# Fitting a helical minibinder to a YbjN domain-containing protein

The site on this YbjN domain-containing protein asks a binder to cover greasy leucine, phenylalanine and methionine side chains while accommodating acidic groups and exposed loop backbone beside them. A 70-residue minibinder meets it with two helices.

Target sequence: MSETTTAEELQARAGACLERYDVPVQVEDGGLGFQYDGALCSLRGVNLAPGLDVLTLTCVLAWDRPLKPQLHKRVAERNAGLQFGSITVIGHDKQADVILRYTFPAAGLDDEALATMLLLVLSGAGRARQGLLP

Starting binder: NEEEREAEIAALLRRLARQFFRAVRELWRRHRGGDESEELRKLYEQARRVFRRLFEKYFGDASLFYELFD

Predicted complex (target, then binder):
């Protein structure tokens, strides 16, 4: 019987934390999908190197926005106030998606600290999304 | 190659630690004396152990961690 990797265990623990806070998760190819405050999010456990097991969070803050200077200005303002992670504008033709990403080596945290970290990051994403709403 | 990979891991660890501790210190300053400060304290203490162990593993000891983040 094969054993679960540390990154897989970390991802499962993070999913259980989200479920305890009434955030249902869906297992997707290579991660967990969920919504938080209207943002589509994914969370993935990844081993980046021996002993370095991280959670990677991605939140879609906006999509199909006109790729104009005002969008970049608003994103820069949101980045300046963001505690956890960074916000990137990903352009395609004349439109853009706005993505928050954050990575943290969470394997050594107990479940209480892991939940604290997840909620702090997701609350920050929600605030950033509010500042970007049309 | 191995040297590039090790340098990339070392750079990543410094970046992740810097990002995390900057963020937690800012939140700690804002919430000093509030109810949320105990949860932040617990997270901070555990994260220090996490990064200290990673610095020991990838840099041979914790001196650099303490120099940068103490």
């Amino acid at each position: 019987m094969s054993e679960t990797t540390t990154a897989e265990e970390l991802q499962a623990r993070a999913g259980a934390c989200l479920e305890r806070y009434d955030v249902p998760v869906q297992v997707e190819d290579g991660g967990l999908g969920f919504q938080y405050d209207g943002a589509l999010c994914s969370l993935r456990g990844v081993n980046l190197a021996p002993g370095l097991d991280v959670l990677t969070l991605t939140c879609v803050l906006a999509w199909d926005r006109p790729l104009k200077p005002q969008l970049h200005k608003r994103v820069a303002e949101r980045n300046a106030g963001l505690q956890f992670g960074s916000i990137t504008v990903i352009g395609h033709d004349k439109q853009a998606d706005v993505i928050l990403r954050y990575t943290f080596p969470a394997a050594g945290l107990d479940d209480e600290a892991l939940a604290t970290m997840l909620l702090l990051v997701l609350s920050g994403a929600g605030r950033a999304r509010q500042g970007l709403l049309p | 190659n191995e040297e590039e990979r090790e340098a990339e891991i070392a750079a990543l660890l410094r970046r992740l630690a810097r990002q995390f501790f900057r963020a937690v210190r800012e939140l700690w300053r804002r919430h000093r004396g509030g109810d949320e400060s105990e949860e932040l304290r617990k997270l901070y203490e555990q994260a220090r152990r996490v990064f200290r162990r990673l610095f020991e593993k990838y840099f041979g000891d914790a001196s650099l961690f303490y120099e940068l983040f103490d």

All structures and outcomes here come from computation, not measurement, and real binding may differ. Each design is made from and compared with the template, the best design so far. Changes are always in the binder.

## The first helix

Problem: Does changing L to F at position 12, with R to M at position 22, weaken or strengthen binding?

Solution: Neither; predicted binding holds about steady, and the template stays. F12 rests against target L48 and L52, which leucine only grazes, while M22 loses a faint touch on target L82 and Q83. Gains and losses elsewhere may cancel.

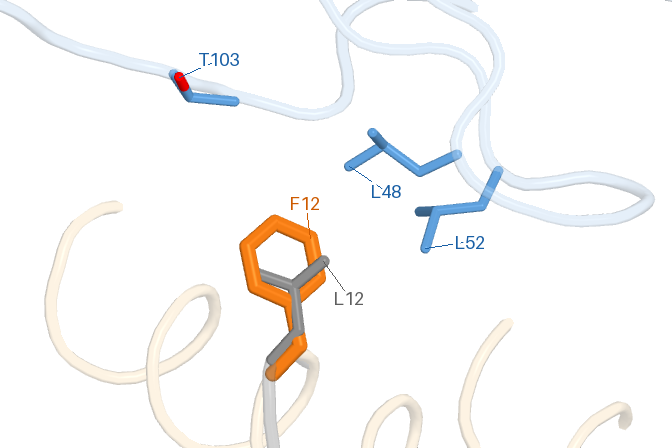
L to F at position 12 near target L48, L52 and T103, with the old side chain gray, the new orange and target residues blue. Each close-up shows one of several predicted models, with close polar atoms joined by dashes; the text follows the consensus of the predictions, so the two can differ.

Problem: Is R to K at position 22, with L to M at position 27, likely to harm binding?

Solution: Yes, likely very harmful, and no reliable pose emerges. The template's L27 sits against target Q83, F84 and L120. Flexible methionine may fill that space poorly, though neither change is tested alone.

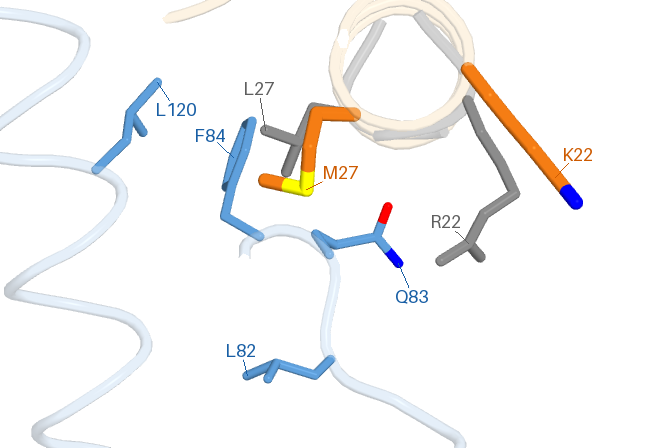
R to K at position 22 and L to M at position 27, near target Q83, F84 and L120.

Problem: What is F to W at position 20 likely to do?

Solution: Likely diminish binding greatly, leaving the binder's placement uncertain. F20 nestles among target F84, F104 and M117, a greasy patch that probably lacks room for tryptophan's larger rings.

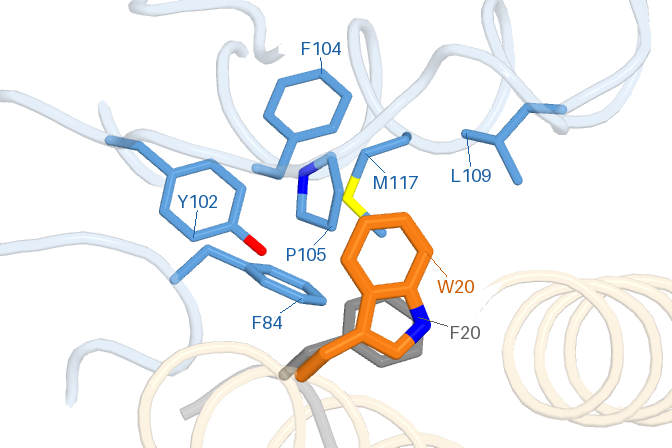
F to W at position 20 among target F84, F104 and M117.

## Both helices, from the acidic loop to the strands

Problem: Does Q to M at position 46, with A to S at position 47, impair binding?

Solution: Yes, predicted binding is badly impaired, with no dependable complex. Q46 hydrogen-bonds to target D110, including its backbone, which methionine cannot replicate. Serine also adds polarity near target F104 and L109. Either could be responsible.

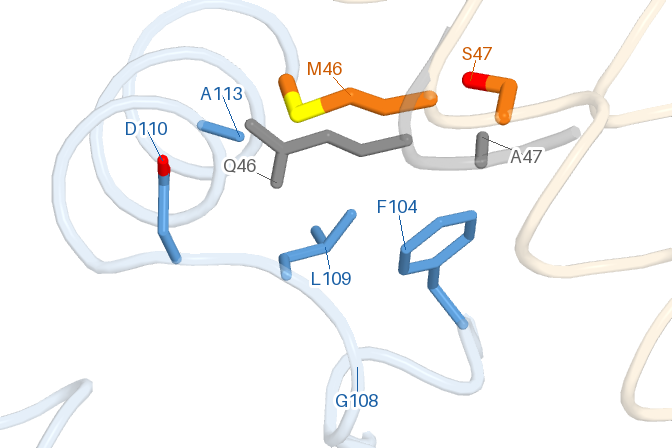
Q to M at position 46 and A to S at position 47, overlaid on the template's pose near target F104, L109 and D110.

Problem: Does L to F at position 43 weaken or strengthen binding?

Solution: It weakens predicted binding sharply, and the docking becomes uncertain. L43 fits among target L109, A113, T116 and M117, where a rigid ring is probably too bulky.

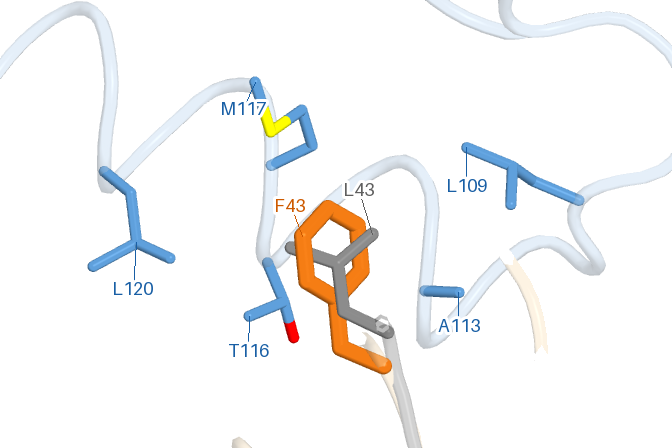
L to F at position 43 among target L109, A113, T116 and M117.

Problem: Is L to M at position 12 likely to be harmful?

Solution: Yes, likely harmful, and the pose is in doubt. L12 only brushes target L48 and L52, and phenylalanine is tolerated in the earlier pair, so the contacts offer no clear explanation.

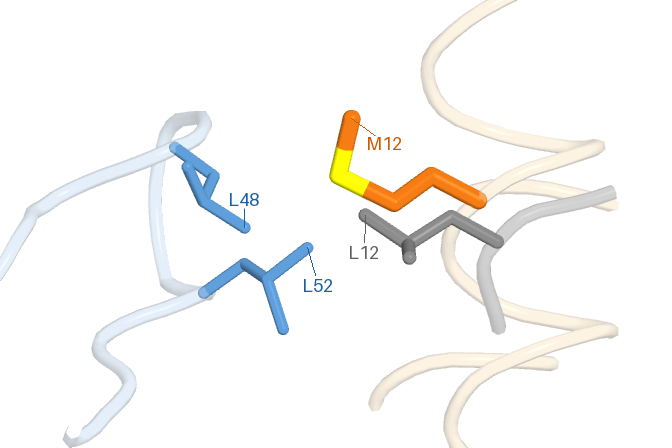
L to M at position 12 beside target L48 and L52.

Problem: What is L to I at position 16 likely to do?

Solution: Likely diminish binding substantially, with no trustworthy pose. L16 lies against target T103. Isoleucine is equally greasy but branches nearer the backbone, which suggests that shape matters here.

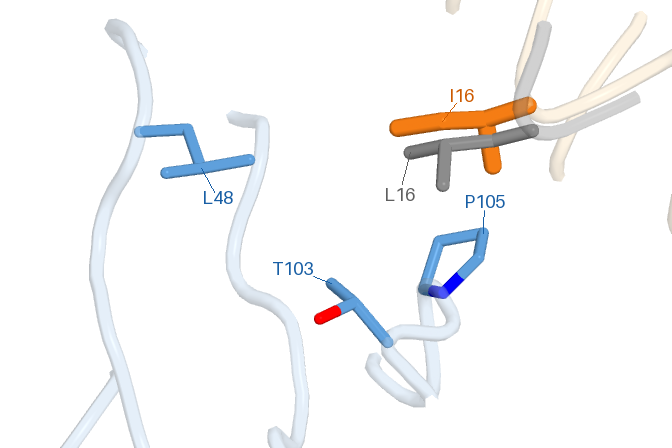
L to I at position 16 near target L48, T103 and P105.

Problem: Does Q to N at position 46, with L to Y at position 54, impair binding?

Solution: Yes, severely in the prediction, which settles on no clear arrangement. Shorter asparagine may fail to reach target D110, and tyrosine may crowd target L52 and P105, where L54 sits. Their effects cannot be separated.

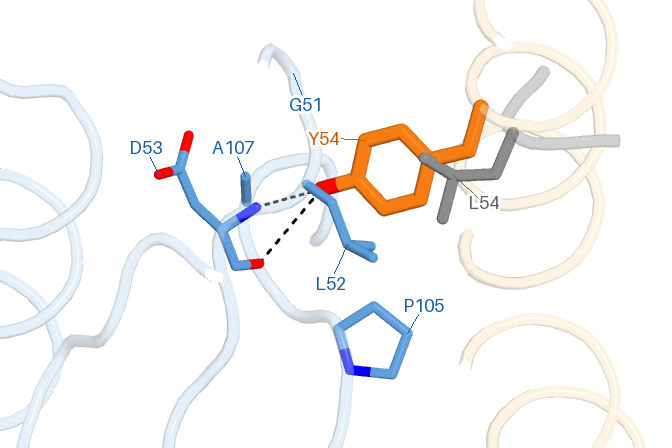
L to Y at position 54 near target L52 and P105.

## Around target Q83 and the nearby rim

Problem: Does Q to E at position 19 weaken or strengthen binding?

Solution: It strengthens predicted binding, and this design becomes the template. Neither residue holds a lasting target contact, and binder L13 loses its contact with target L52. The added negative charge might favor neighboring binder arginines, but the contacts do not explain the gain.

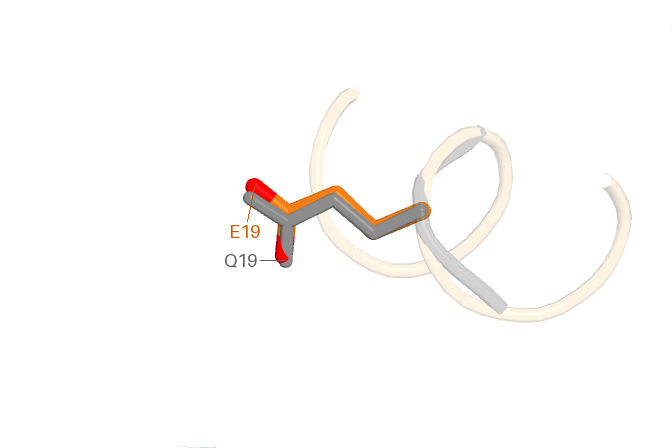
Q to E at position 19, with no target residue close enough to draw.

Problem: Is A to G at position 23, with K to R at position 42, likely to be harmful?

Solution: No, likely highly beneficial, and both changes join E19 in the template. K42 forms a salt bridge with target E112; R42 instead bridges to D110 while lying against E112, so its broad charged tip engages both acids. Glycine gives up most of alanine's contact with target Q83 and F84, perhaps letting the helix settle. Binder L12 also gains packing against target L48. Neither change can be credited alone.

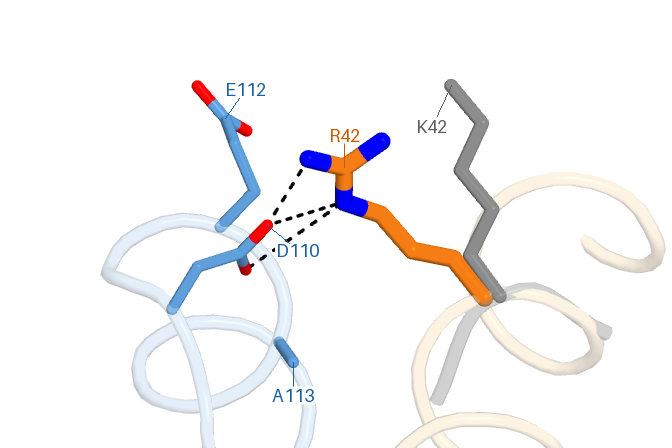
K to R at position 42 beside target D110, E112 and A113.

Problem: What is G to N at position 23 likely to do?

Solution: Likely diminish binding greatly, and G23 stays. N23 hydrogen-bonds to the backbone of target Q83 and presses against Q83 and F84. Yet binder L12, L16 and F20 lose their respective contacts with target L48, T103 and F84. The added bulk seems to displace the helix, costing more than the bond returns.

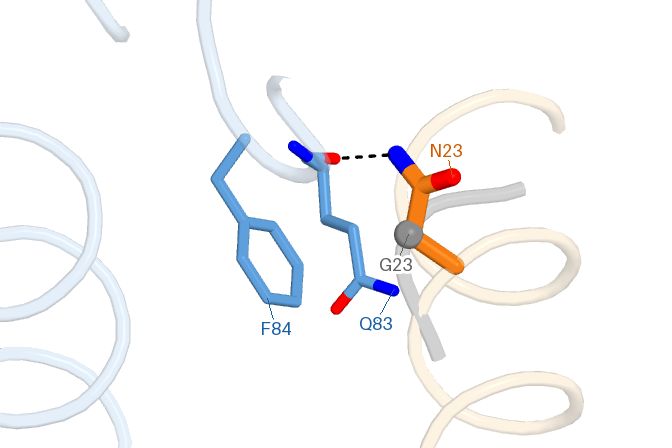
G to N at position 23 beside target Q83 and F84.

Problem: Does L to Q at position 16, with R to Q at position 22, impair binding?

Solution: Yes, predicted binding is heavily impaired. Residue 16 shifts from target T103 to P105, while residue 22 has no stable contact either way. Binder E19 gains a hydrogen bond to the backbone of target G85, but R42 loses its bridge to target D110. Together with the isoleucine result, this hints that position 16 prefers leucine, though the change at 22 may contribute.

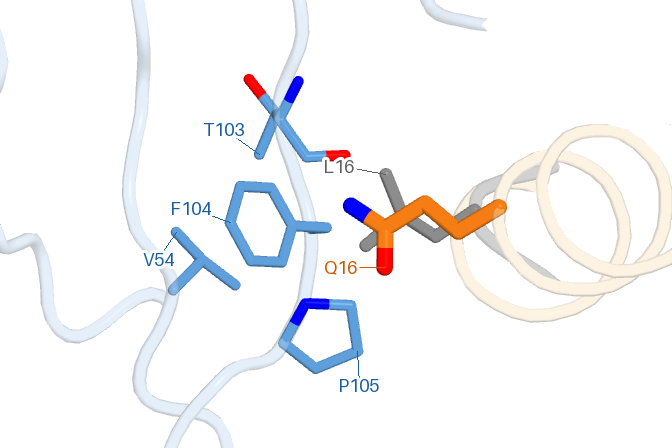
L to Q at position 16 near target T103, F104 and P105.

## Target P105 and the loop around P50

Problem: Does V to T at position 50 weaken or strengthen binding?

Solution: It weakens predicted binding. V50 packs against target P105 and G108, which threonine only skims. The side chains are similar in shape, so swapping a methyl for a hydroxyl probably spoils a nonpolar contact.

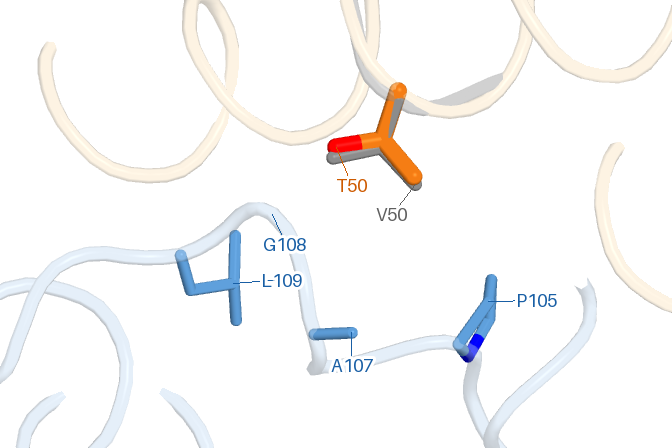
V to T at position 50 beside target P105 and G108.

Problem: Is I to V at position 9, with E to V at position 19, likely to be harmful?

Solution: Yes, likely very harmful, and no convincing pose forms. V9 may fall short of target A49, which I9 touches. V19 removes the favored glutamate, which in this template lightly touches target Q83 and Y102. Valine also suits helices poorly, so either change could matter.

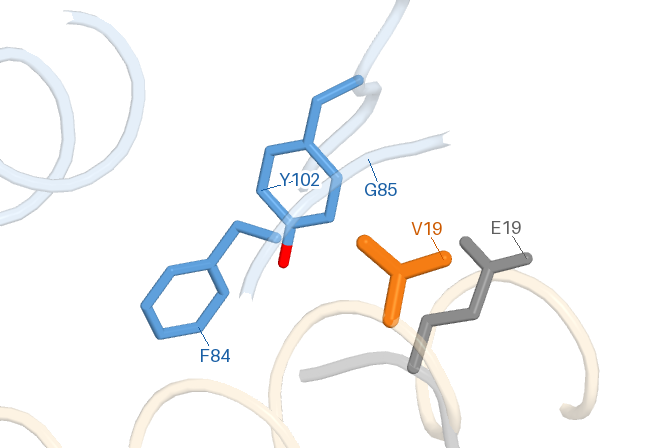
E to V at position 19, overlaid on the template's pose near target F84, G85 and Y102.

Problem: What is K to A at position 57 likely to do?

Solution: Likely diminish binding. K57 leans on target P50, presumably through its long carbon chain, and alanine is too short to keep that contact.

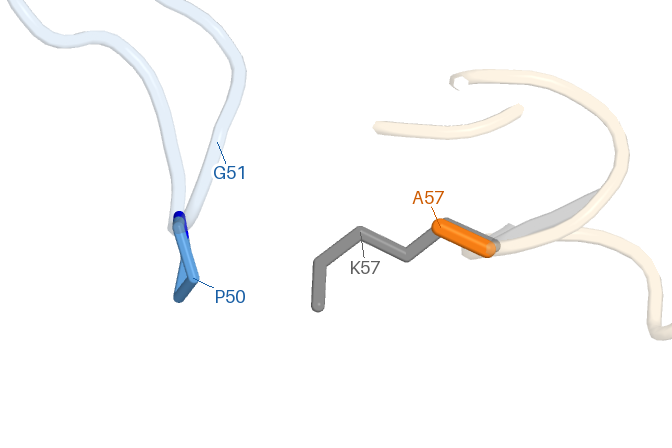
K to A at position 57 near target P50 and G51.

Problem: Does I to E at position 9 impair binding?

Solution: Yes, predicted binding drops steeply, and the binder's position is unresolved. Glutamate puts a charge where I9 meets target A49, a nonpolar spot that probably offers it no partner.

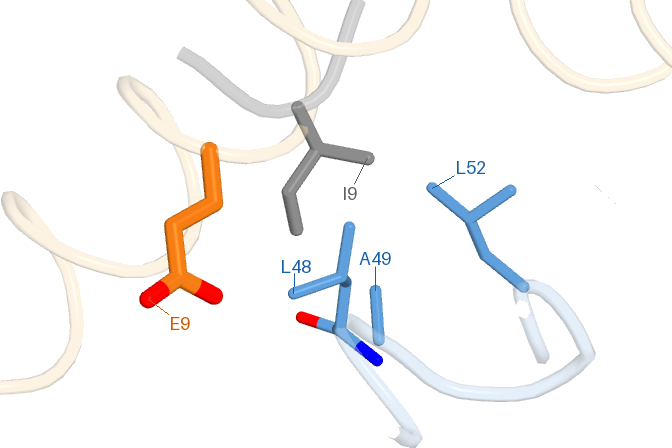
I to E at position 9, overlaid on the template's pose near target L48, A49 and L52.

Problem: Does V to T at position 50, with R to G at position 53, weaken or strengthen binding?

Solution: It weakens predicted binding markedly, more than T50 alone. T50 again only skims target P105 and G108, and G53 loses arginine's slight contact with target G51 and A107. Binder Q46 and L54 also lose packing against target D110 and P105, respectively. Glycine may loosen the second helix here.

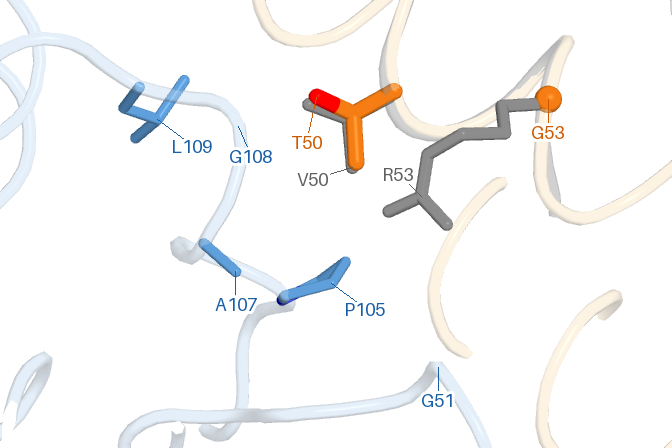
V to T at position 50 and R to G at position 53, near target G51, P105, A107 and G108.

## What this target wants

The best design carries Q to E at position 19, A to G at position 23 and K to R at position 42. Its modelled interface is confident, and it is predicted to bind far better than the starting binder.

Final binder: NEEEREAEIAALLRRLAREFFRGVRELWRRHRGGDESEELRRLYEQARRVFRRLFEKYFGDASLFYELFD

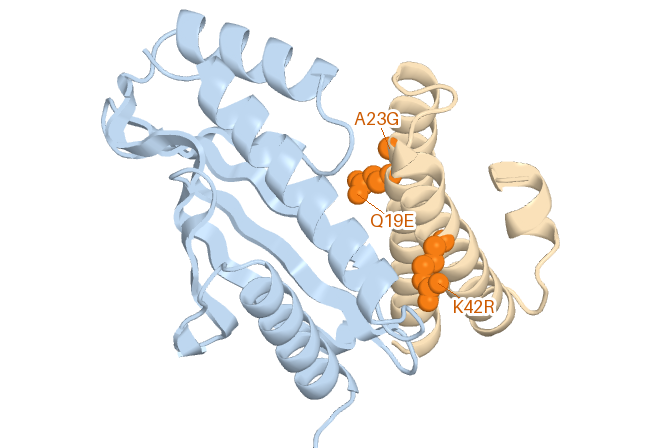
The final complex, target pale blue and binder pale orange, with side chains that differ from the start as orange spheres.

The predictions favor a closely fitted greasy center: binder F20 against target F84 and M117, L27 against F84 and L120, and L43 among L109, A113, T116 and M117. Toward the strands, they favor keeping binder I9, L16, V50 and L54 nonpolar and in their present shapes, with a long side chain at 57 to reach target P50.

At target D110, they favor hydrogen bonds from binder Q46 and a salt bridge from R42, the latter tested only alongside a tiny residue at 23. Binder E19 helps for reasons that remain unclear.

They argue against larger rings at binder positions 20 and 43, polar groups at 9 and 50, glycine at 53 alongside T50, and any new hydrogen bond, like that of N23, that comes at the expense of surrounding packing.